# Designing a minibinder against a DUF4258 domain-containing protein

This site on a DUF4258 domain-containing protein poses a mixed chemical problem. Hydrophobic side chains lie beside arginines and the polar backbone of a strand, so a binder has to cover a greasy surface while finding partners for the polar groups it shields from water.

Target sequence: MPRLTKHSITRLEQRCGVSKKNAPTVAKRAFKRGITHAETHGNLHRFLDTLYLSQKKGTNMRIYGNAVYVFKEDVLITVINIPKNLMEDVKELKKMKGIS

Starting binder, 68 residues: SKDENFLKFLKAYIIFQQAQDEGNEGKLYQIPDLGFSKELVEAAIKYAKENDDEKFEKELMKAYKEMN

Computed backbone of the complex, before any changes:
């Protein structure tokens, strides 16, 4: 089960509307069910590449809901909103992979 | 090119998210990073307009005004 920093709990609330009480459950779902960096393509992949280069080494990313969940090992470090113009790409990728 | 403006848009977008993390939204033009310039913000605004990202366009315009 992923661990959460105080910062990541705050960002889940601010950026995703996830209450502090629900944050561990949502992070677990993102870790298990989120779309990985390797599974993306096109402009969405370019976004994740750019984001990865701006992060500390050894992070891994999951797209879940409307955000990128940034983990280091099993610790959720932060969540980053996905630009509005890339959300159609997320929806298409979910359909192609049968993810609800 | 359009690809170049897209990459500048992505850099600006990530910089804004990181600045929010640090509480420095009003001082984005002073953050010591490689790519945050008037030219970067102008390219990002153009891309946001072309792609109907009104929320981020407004944030960029606010930052642009504060850069002089």
């Amino acid at each position: 089960m992923p661990r959460l920093t105080k910062h990541s709990i705050t960002r889940l609330e601010q950026r995703c509307g996830v209450s502090k009480k629900n944050a561990p459950t949502v992070a677990k779902r993102a870790f298990k069910r989120g779309i990985t960096h390797a599974e993306t393509h096109g402009n969405l992949h370019r976004f994740l590449d750019t984001l990865y280069l701006s992060q500390k080494k050894g992070t891994n990313m999951r797209i879940y809901g409307n955000a990128v969940y940034v983990f280091k090992e099993d610790v959720l470090i932060t969540v980053i909103n996905i630009p509005k113009n890339l959300m159609e790409d997320v929806k298409e990728l979910k359909k192609m992979k049968g993810i609800s | 090119s359009k690809d170049e403006n897209f990459l500048k848009f992505l850099k600006a977008y990530i910089i804004f998210q990181q600045a929010q993390d640090e509480g420095n939204e009003g001082k984005l033009y002073q953050i010591p990073d490689l790519g945050f310039s008037k030219e970067l913000v102008e390219a990002a605004i153009k891309y946001a307009k072309e792609n109907d990202d009104e929320k981020f366009e407004k944030e960029l315009m606010k930052a642009y005004k504060e850069m002089n």

All structures and outcomes were computed rather than measured, with each effect judged by comparing predicted interfaces. Each candidate was made by mutating the incumbent, the best binder up to that point.

## 1. Phe9 to Glu, Gln17 to Asn

For binding the target, Phe9 to Glu with Gln17 to Asn was predicted to be detrimental. In the binder's first helix, Phe9 had rested on target Pro83, while Gln17 touched target Ile80 and hydrogen-bonded to target Arg15 and the Asn81 backbone. The candidate could not be placed reliably, but a charge may suit proline poorly, and a shorter amide may fall short of its partners.

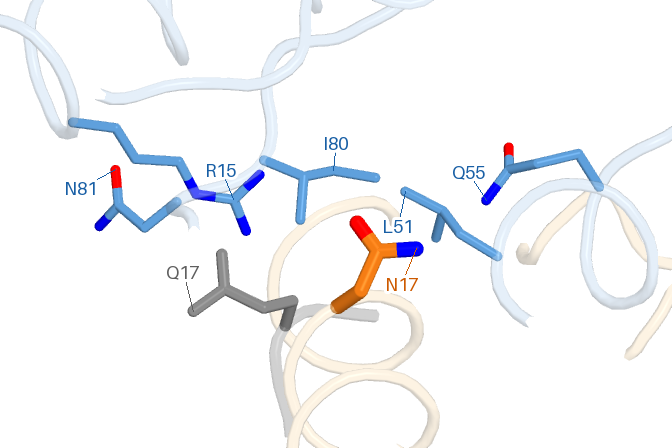
Gln17 to Asn, with the old side chain gray, the new one orange, and target residues including Arg15, Ile80 and Asn81 blue. Throughout, dashed lines are the polar contacts of just the one model drawn; only those that persist from model to model count as bonds in the text.

## 2. Ile14 to Phe, Glu22 to Phe

Changing Ile14 and Glu22 to Phe left the predicted hold looser than the incumbent's. Ile14 had nestled against target Phe47, Thr50 and Leu51, whereas Glu22 only grazed target Arg11. The new arrangement was uncertain; a ring might crowd the hydrophobic patch, and losing an acid might reduce attraction to the arginine.

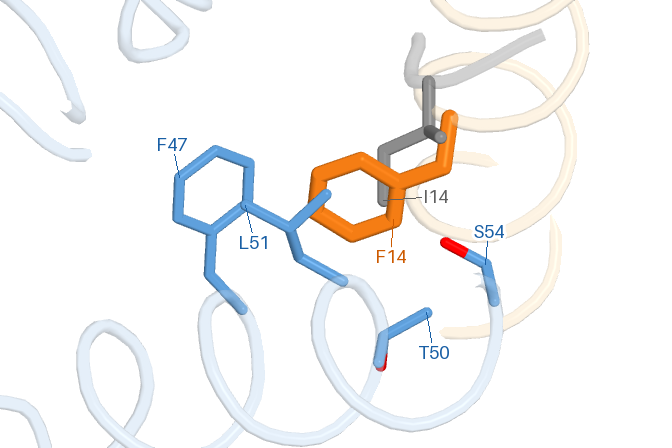
Ile14 to Phe beside target Phe47, Thr50, Leu51 and Ser54.

## 3. Phe9 to Gly, Gln17 to Lys

Predicted affinity declined with Phe9 to Gly and Gln17 to Lys, and no dependable complex emerged. Glycine removed the ring covering target Pro83 and tends to loosen helices, while lysine may have been repelled by target Arg15.

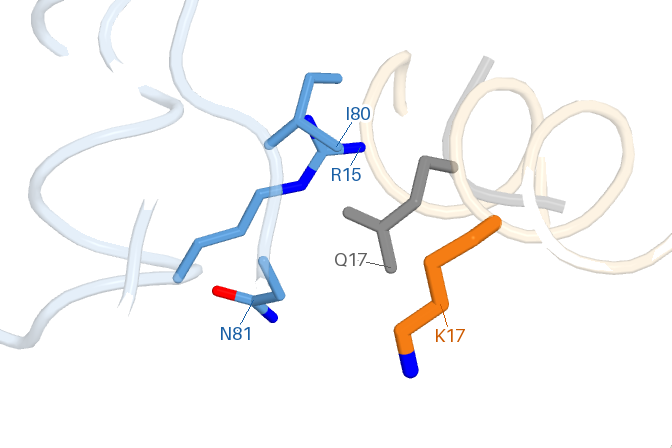
Gln17 to Lys, laid onto the incumbent's pose, near target Arg15, Ile80 and Asn81.

## 4. Phe9 to Ser, Gln17 to Leu

As far as modelled binding went, Phe9 to Ser with Gln17 to Leu was harmful. The new contacts were unresolved, but serine offers target Pro83 little surface, and leucine cannot reproduce glutamine's side-chain hydrogen bonds.

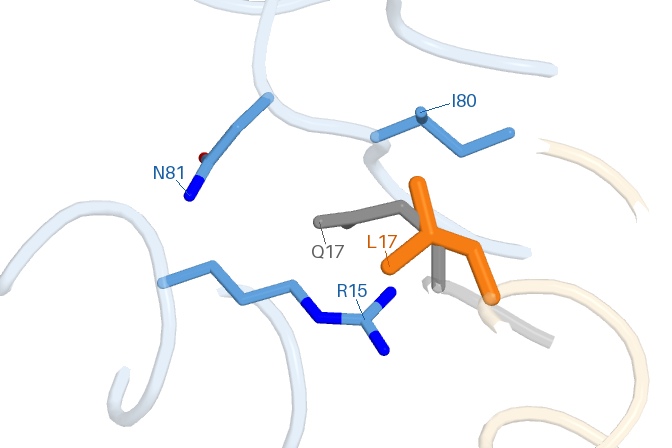
Gln17 to Leu near target Arg15, Ile80 and Asn81.

## 5. Gln20 to Trp, Tyr47 to Leu

Gln20 to Trp with Tyr47 to Leu loosened the computed grip. The Gln20 backbone had hydrogen-bonded to target Arg11, and Tyr47, in the binder's third helix, to target Asn85. Tryptophan's bulk or the missing hydroxyl could have been responsible, though the model was too uncertain to say.

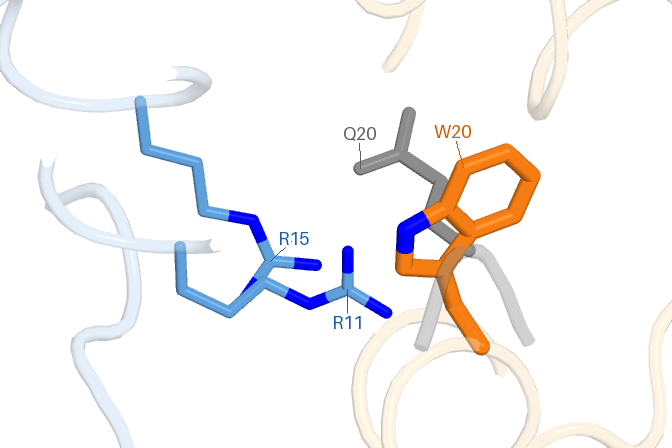
Gln20 to Trp beside target Arg11 and Arg15.

## 6. Phe9 to Leu, Asn51 to Leu

Expected affinity fell when Phe9 and Asn51 both became Leu. They had lain against target Pro83 and Asn85, respectively. No trustworthy placement followed, but leucine may have replaced the flat ring poorly, or suited the binder's loop less well than a polar amide.

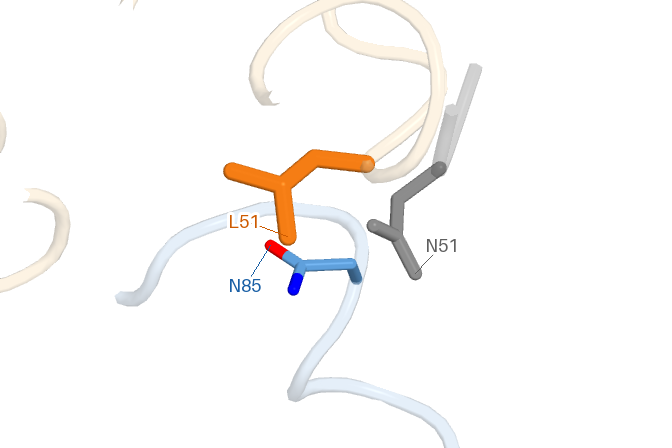
Binder Asn51 to Leu, overlaid on the incumbent's pose, beside target Asn85.

## 7. Tyr13 to Leu, Asn51 to Gln

For predicted binding, Tyr13 to Leu with Asn51 to Gln was unfavorable. Tyr13 had spanned target Phe47, Asn81, Ile82 and Pro83 and hydrogen-bonded to the Asn81 backbone. Leucine lacks both ring and hydroxyl, a plausible cost, although the pose was unclear and the longer loop residue near target Asn85 may also have mattered.

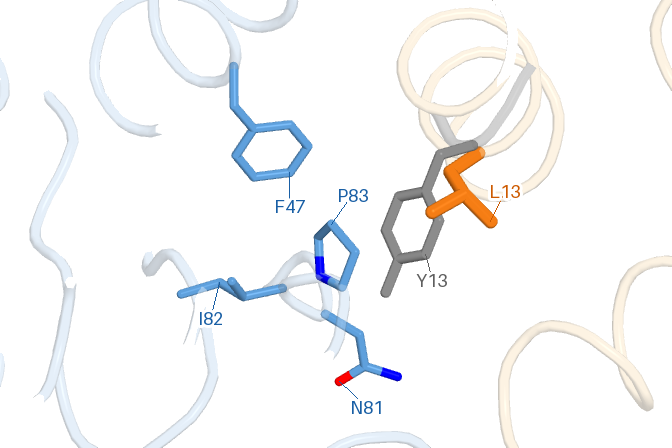
Tyr13 to Leu among target Phe47, Asn81, Ile82 and Pro83.

## 8. Gln17 to Tyr

Gln17 to Tyr left the predicted hold tighter, and this candidate became the incumbent. The position gave up its hydrogen bonds to target Arg15 and packed against that residue instead, still touching target Ile80 and hydrogen-bonding to target Asn81. Elsewhere, binder Gln18 and Asp53 gained packing against target Ser54 and Lys84, respectively, and binder Asp21 lost its backbone bond to target Arg11.

As the only mutation, tyrosine earned the credit. It probably helped by combining a broad ring with a polar tip, which Gln, Asn, Lys and Leu could not do.

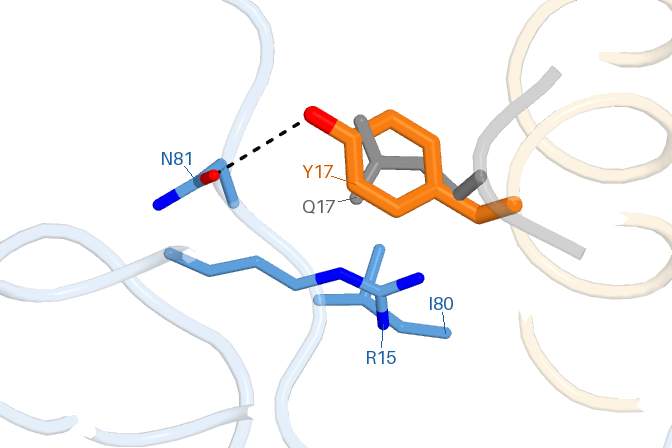
Gln17 to Tyr near target Arg15, Ile80 and Asn81.

## 9. Asp53 to Gln, Lys55 to Arg

Computed affinity improved with Asp53 to Gln and Lys55 to Arg, and both fourth-helix mutations were carried forward. Asp53 had touched target Lys84 and bonded to its backbone, whereas Gln53 only skimmed target Pro83, Lys84 and Asn85. Lys55 had brushed target Asn81, and Arg55 found no consistent partner. Binder Asn51 and Asp52 also lost contacts, so the interface gave no clear explanation for the gain.

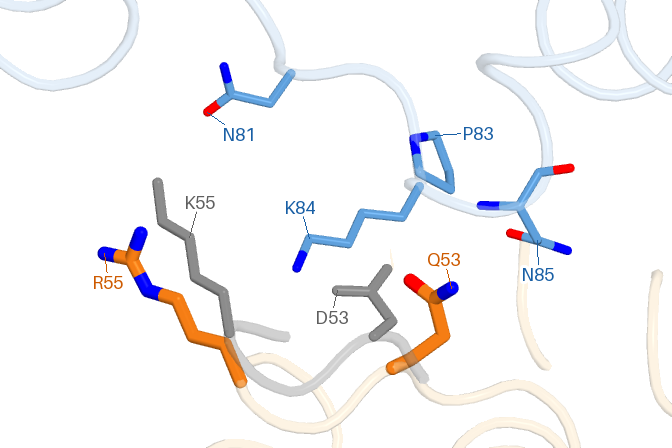
Asp53 to Gln and Lys55 to Arg near target Asn81, Pro83, Lys84 and Asn85.

## 10. Leu10 to Pro, Gln20 to Arg

In terms of binding, Leu10 to Pro with Gln20 to Arg was predicted to be severely detrimental. In the incumbent, Leu10 leaned on target Phe47, and Gln20 hydrogen-bonded to target Arg11 and Arg15. The candidate's placement was unreliable, but proline probably disturbed the first helix, and arginine would have faced like charges.

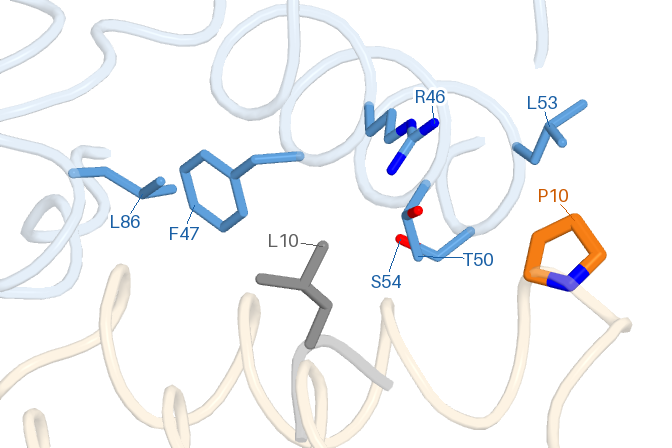
Leu10 to Pro, laid onto the incumbent's pose, near target Arg46, Phe47 and Thr50.

## 11. Gln20 to Ile, Tyr47 to Phe

Gln20 to Ile with Tyr47 to Phe left the modelled hold far looser, without a well-defined complex. The mutations removed the polar groups that had bonded to target Arg15 and Asn85, respectively, and either loss could have contributed.

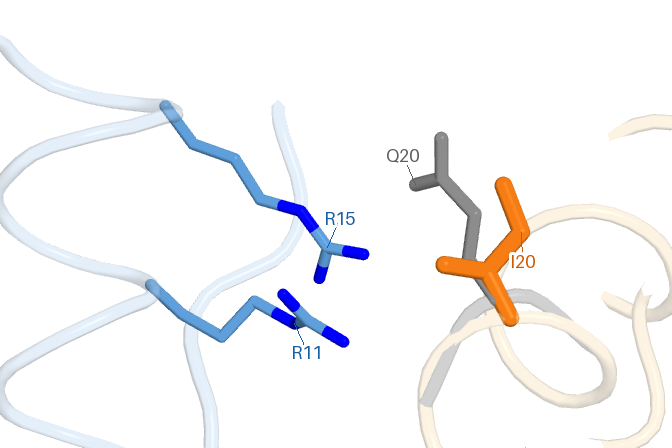
Gln20 to Ile beside target Arg11 and Arg15.

## 12. Leu10 to Glu, Tyr13 to Asn

Predicted affinity dropped sharply with Leu10 to Glu and Tyr13 to Asn. Both original residues had covered target Phe47. The new geometry was uncertain, but polar replacements would shield that ring poorly, and asparagine was probably too short to reach the target's Asn81 backbone.

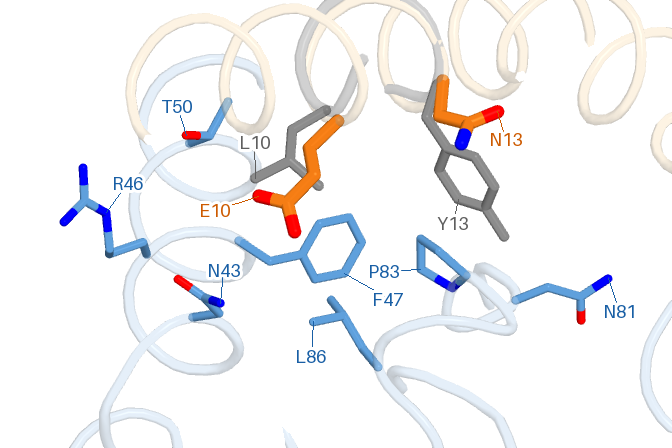
Leu10 to Glu and Tyr13 to Asn near target Arg46, Phe47, Asn81 and Pro83.

## 13. Phe6 to Tyr, Gln20 to Leu

For computed binding, Phe6 to Tyr with Gln20 to Leu was very damaging. Phe6 had sat against target Asn43 and Leu86, where an added hydroxyl might fit badly, and leucine could not keep the side-chain bond to target Arg15. No reliable structure was available to separate these possibilities.

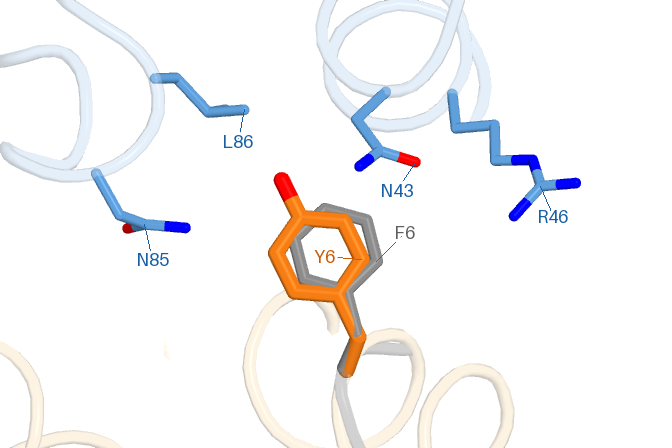
Phe6 to Tyr among target Asn43, Arg46, Asn85 and Leu86.

## 14. Phe6 to Asp, Gln20 to Ala

Phe6 to Asp with Gln20 to Ala greatly weakened the expected grip and left the pose in doubt. Aspartate presumably sacrificed packing against target Leu86, and alanine removed the amide serving target Arg15. Every Gln20 replacement had accompanied a predicted loss, though always alongside another mutation.

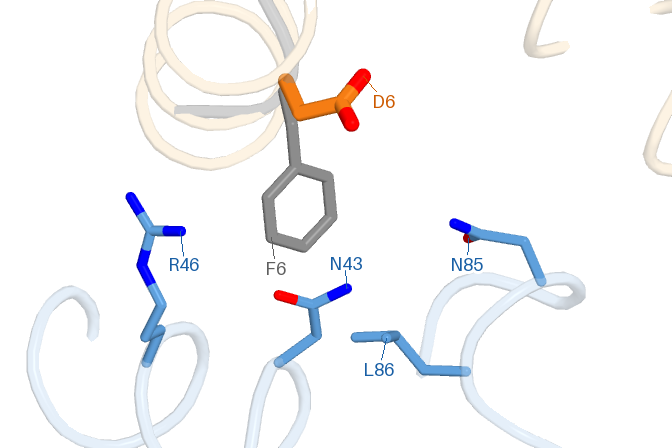
Phe6 to Asp among target Asn43, Arg46, Asn85 and Leu86.

## 15. Tyr13 to Val, Asp21 to Trp

Modelled affinity fell far below the incumbent's with Tyr13 to Val and Asp21 to Trp. Asp21 had formed salt bridges with target Arg11 and Arg15 and hydrogen bonds with target His7 and Thr78. Although the new contacts were unknown, tryptophan likely dismantled this network, while valine lacked tyrosine's reach toward target Asn81.

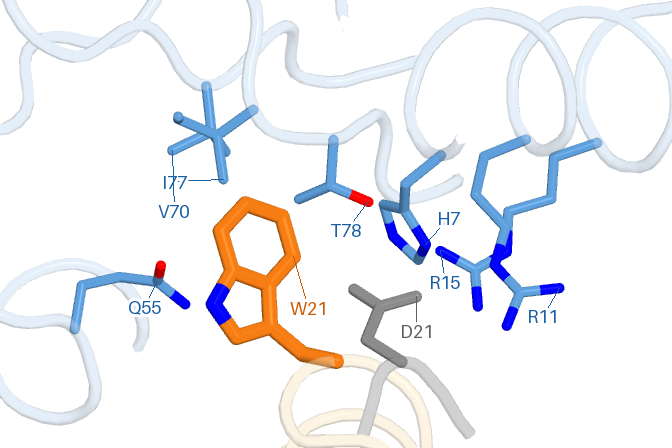
Asp21 to Trp, overlaid on the incumbent's pose, near target His7, Arg11, Arg15 and Thr78.

## 16. Phe6 to Gly, Asp21 to Gln

As far as predicted binding went, Phe6 to Gly with Asp21 to Gln was highly detrimental, and no convincing complex resulted. Glutamine can hydrogen-bond but cannot form salt bridges with the target's arginines, and glycine leaves no side chain to meet target Asn43 and Leu86. Both losses may have counted.

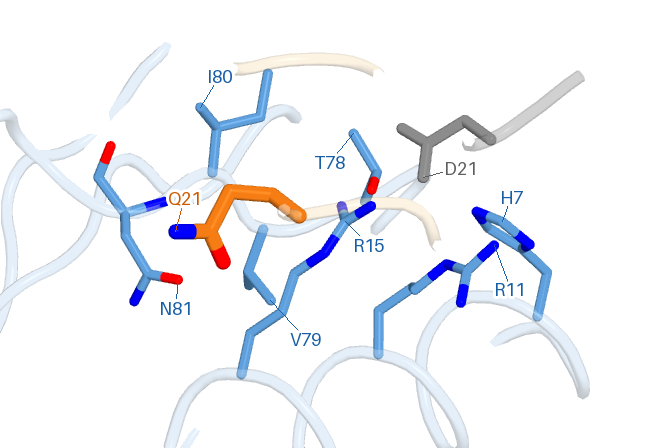
Asp21 to Gln, laid onto the incumbent's pose, near target His7, Arg11, Arg15 and Thr78.

## 17. Phe9 to Leu, Tyr17 to Phe

Phe9 to Leu with Tyr17 to Phe made the computed hold much looser. Position 17 lost the hydroxyl available to bond with target Asn81, and position 9 lost its ring beside target Pro83. The pose was uncertain, and Leu9 had also featured in candidate 6, so the hydroxyl alone could not be blamed.

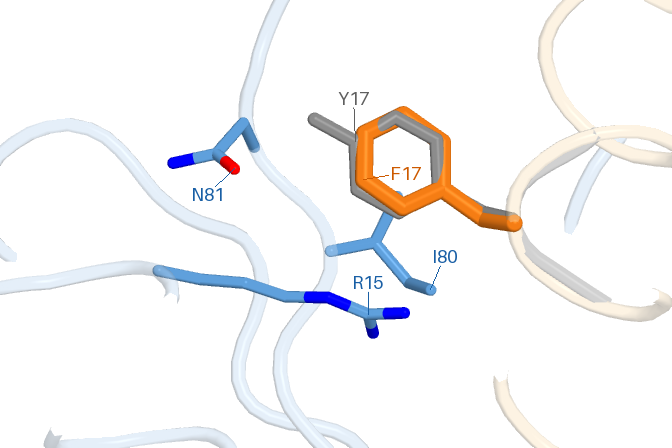
Tyr17 to Phe near target Arg15, Ile80 and Asn81.

## 18. Phe9 to Tyr, Asn51 to Glu

Predicted affinity rose far above the incumbent's with Phe9 to Tyr and Asn51 to Glu, and both were kept. Where Phe9 had rested on target Pro83, Tyr9 only grazed target Pro83 and Asn85. Asn51 had lacked a stable partner, but Glu51 hydrogen-bonded to target Gln14.

Binder Asp3 and Leu10 gained contacts with target Arg46, as did binder Glu54 with target Lys84. Meanwhile, binder Phe6 left target Leu86, and binder Tyr47 lost its bond to target Asn85. The new loop bond or a small reseating of the binder may explain the gain, but neither mutation was tested alone.

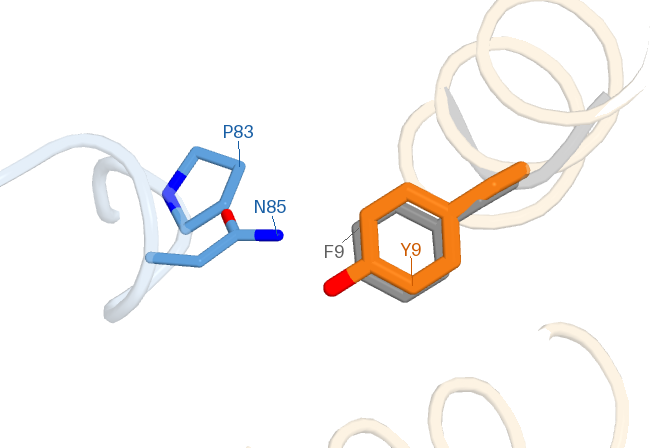
Phe9 to Tyr beside target Pro83 and Asn85.

## What the predictions favored

Candidate 18 was the best design, with far stronger predicted binding than the start. It carried Phe9 to Tyr, Gln17 to Tyr, Asn51 to Glu, Asp53 to Gln and Lys55 to Arg.

Final sequence: SKDENFLKYLKAYIIFYQAQDEGNEGKLYQIPDLGFSKELVEAAIKYAKEEDQERFEKELMKAYKEMN

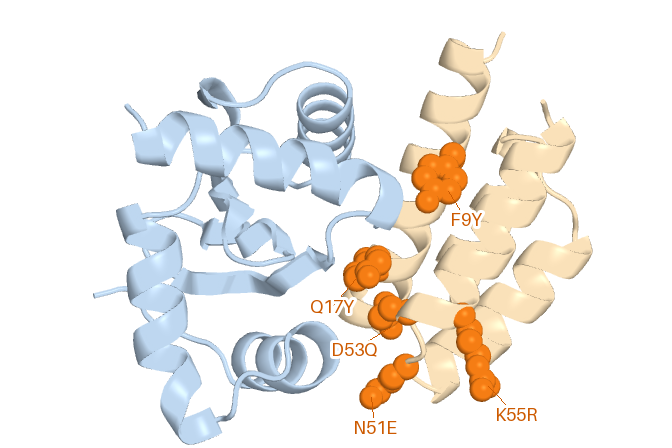
The final complex, with the target pale blue, the binder pale orange and side chains that differ from the start as orange spheres.

The predictions favored an interface carried by the binder's first helix. Hydrophobic Leu10 and Ile14 covered target Phe47, and Phe6 met target Asn43. Tyr13 and Tyr17 supplied rings with polar tips around target Asn81. Acidic Asp3 paired with target Arg46 and Asp21 with target Arg11 and Arg15, while Gln18 and Gln20 offered amides to target Ser54 and Arg15. Beyond that helix, binder Glu51 engaged target Gln14, binder Glu54 and Glu57 met target Lys84, and binder Met61 lay against target Asn85.

Only Tyr17 was isolated as a cause, so the remaining preferences were inferred from contacts and paired mutations. On that evidence, the predictions favored keeping Phe6, aromatic rings at binder positions 9, 13 and 17, an amide at 20 and an acid at 21. They argued against shrinking those rings, putting glycine or proline in the first helix, adding charge over the hydrophobic patch, or pointing basic side chains at the target's arginines.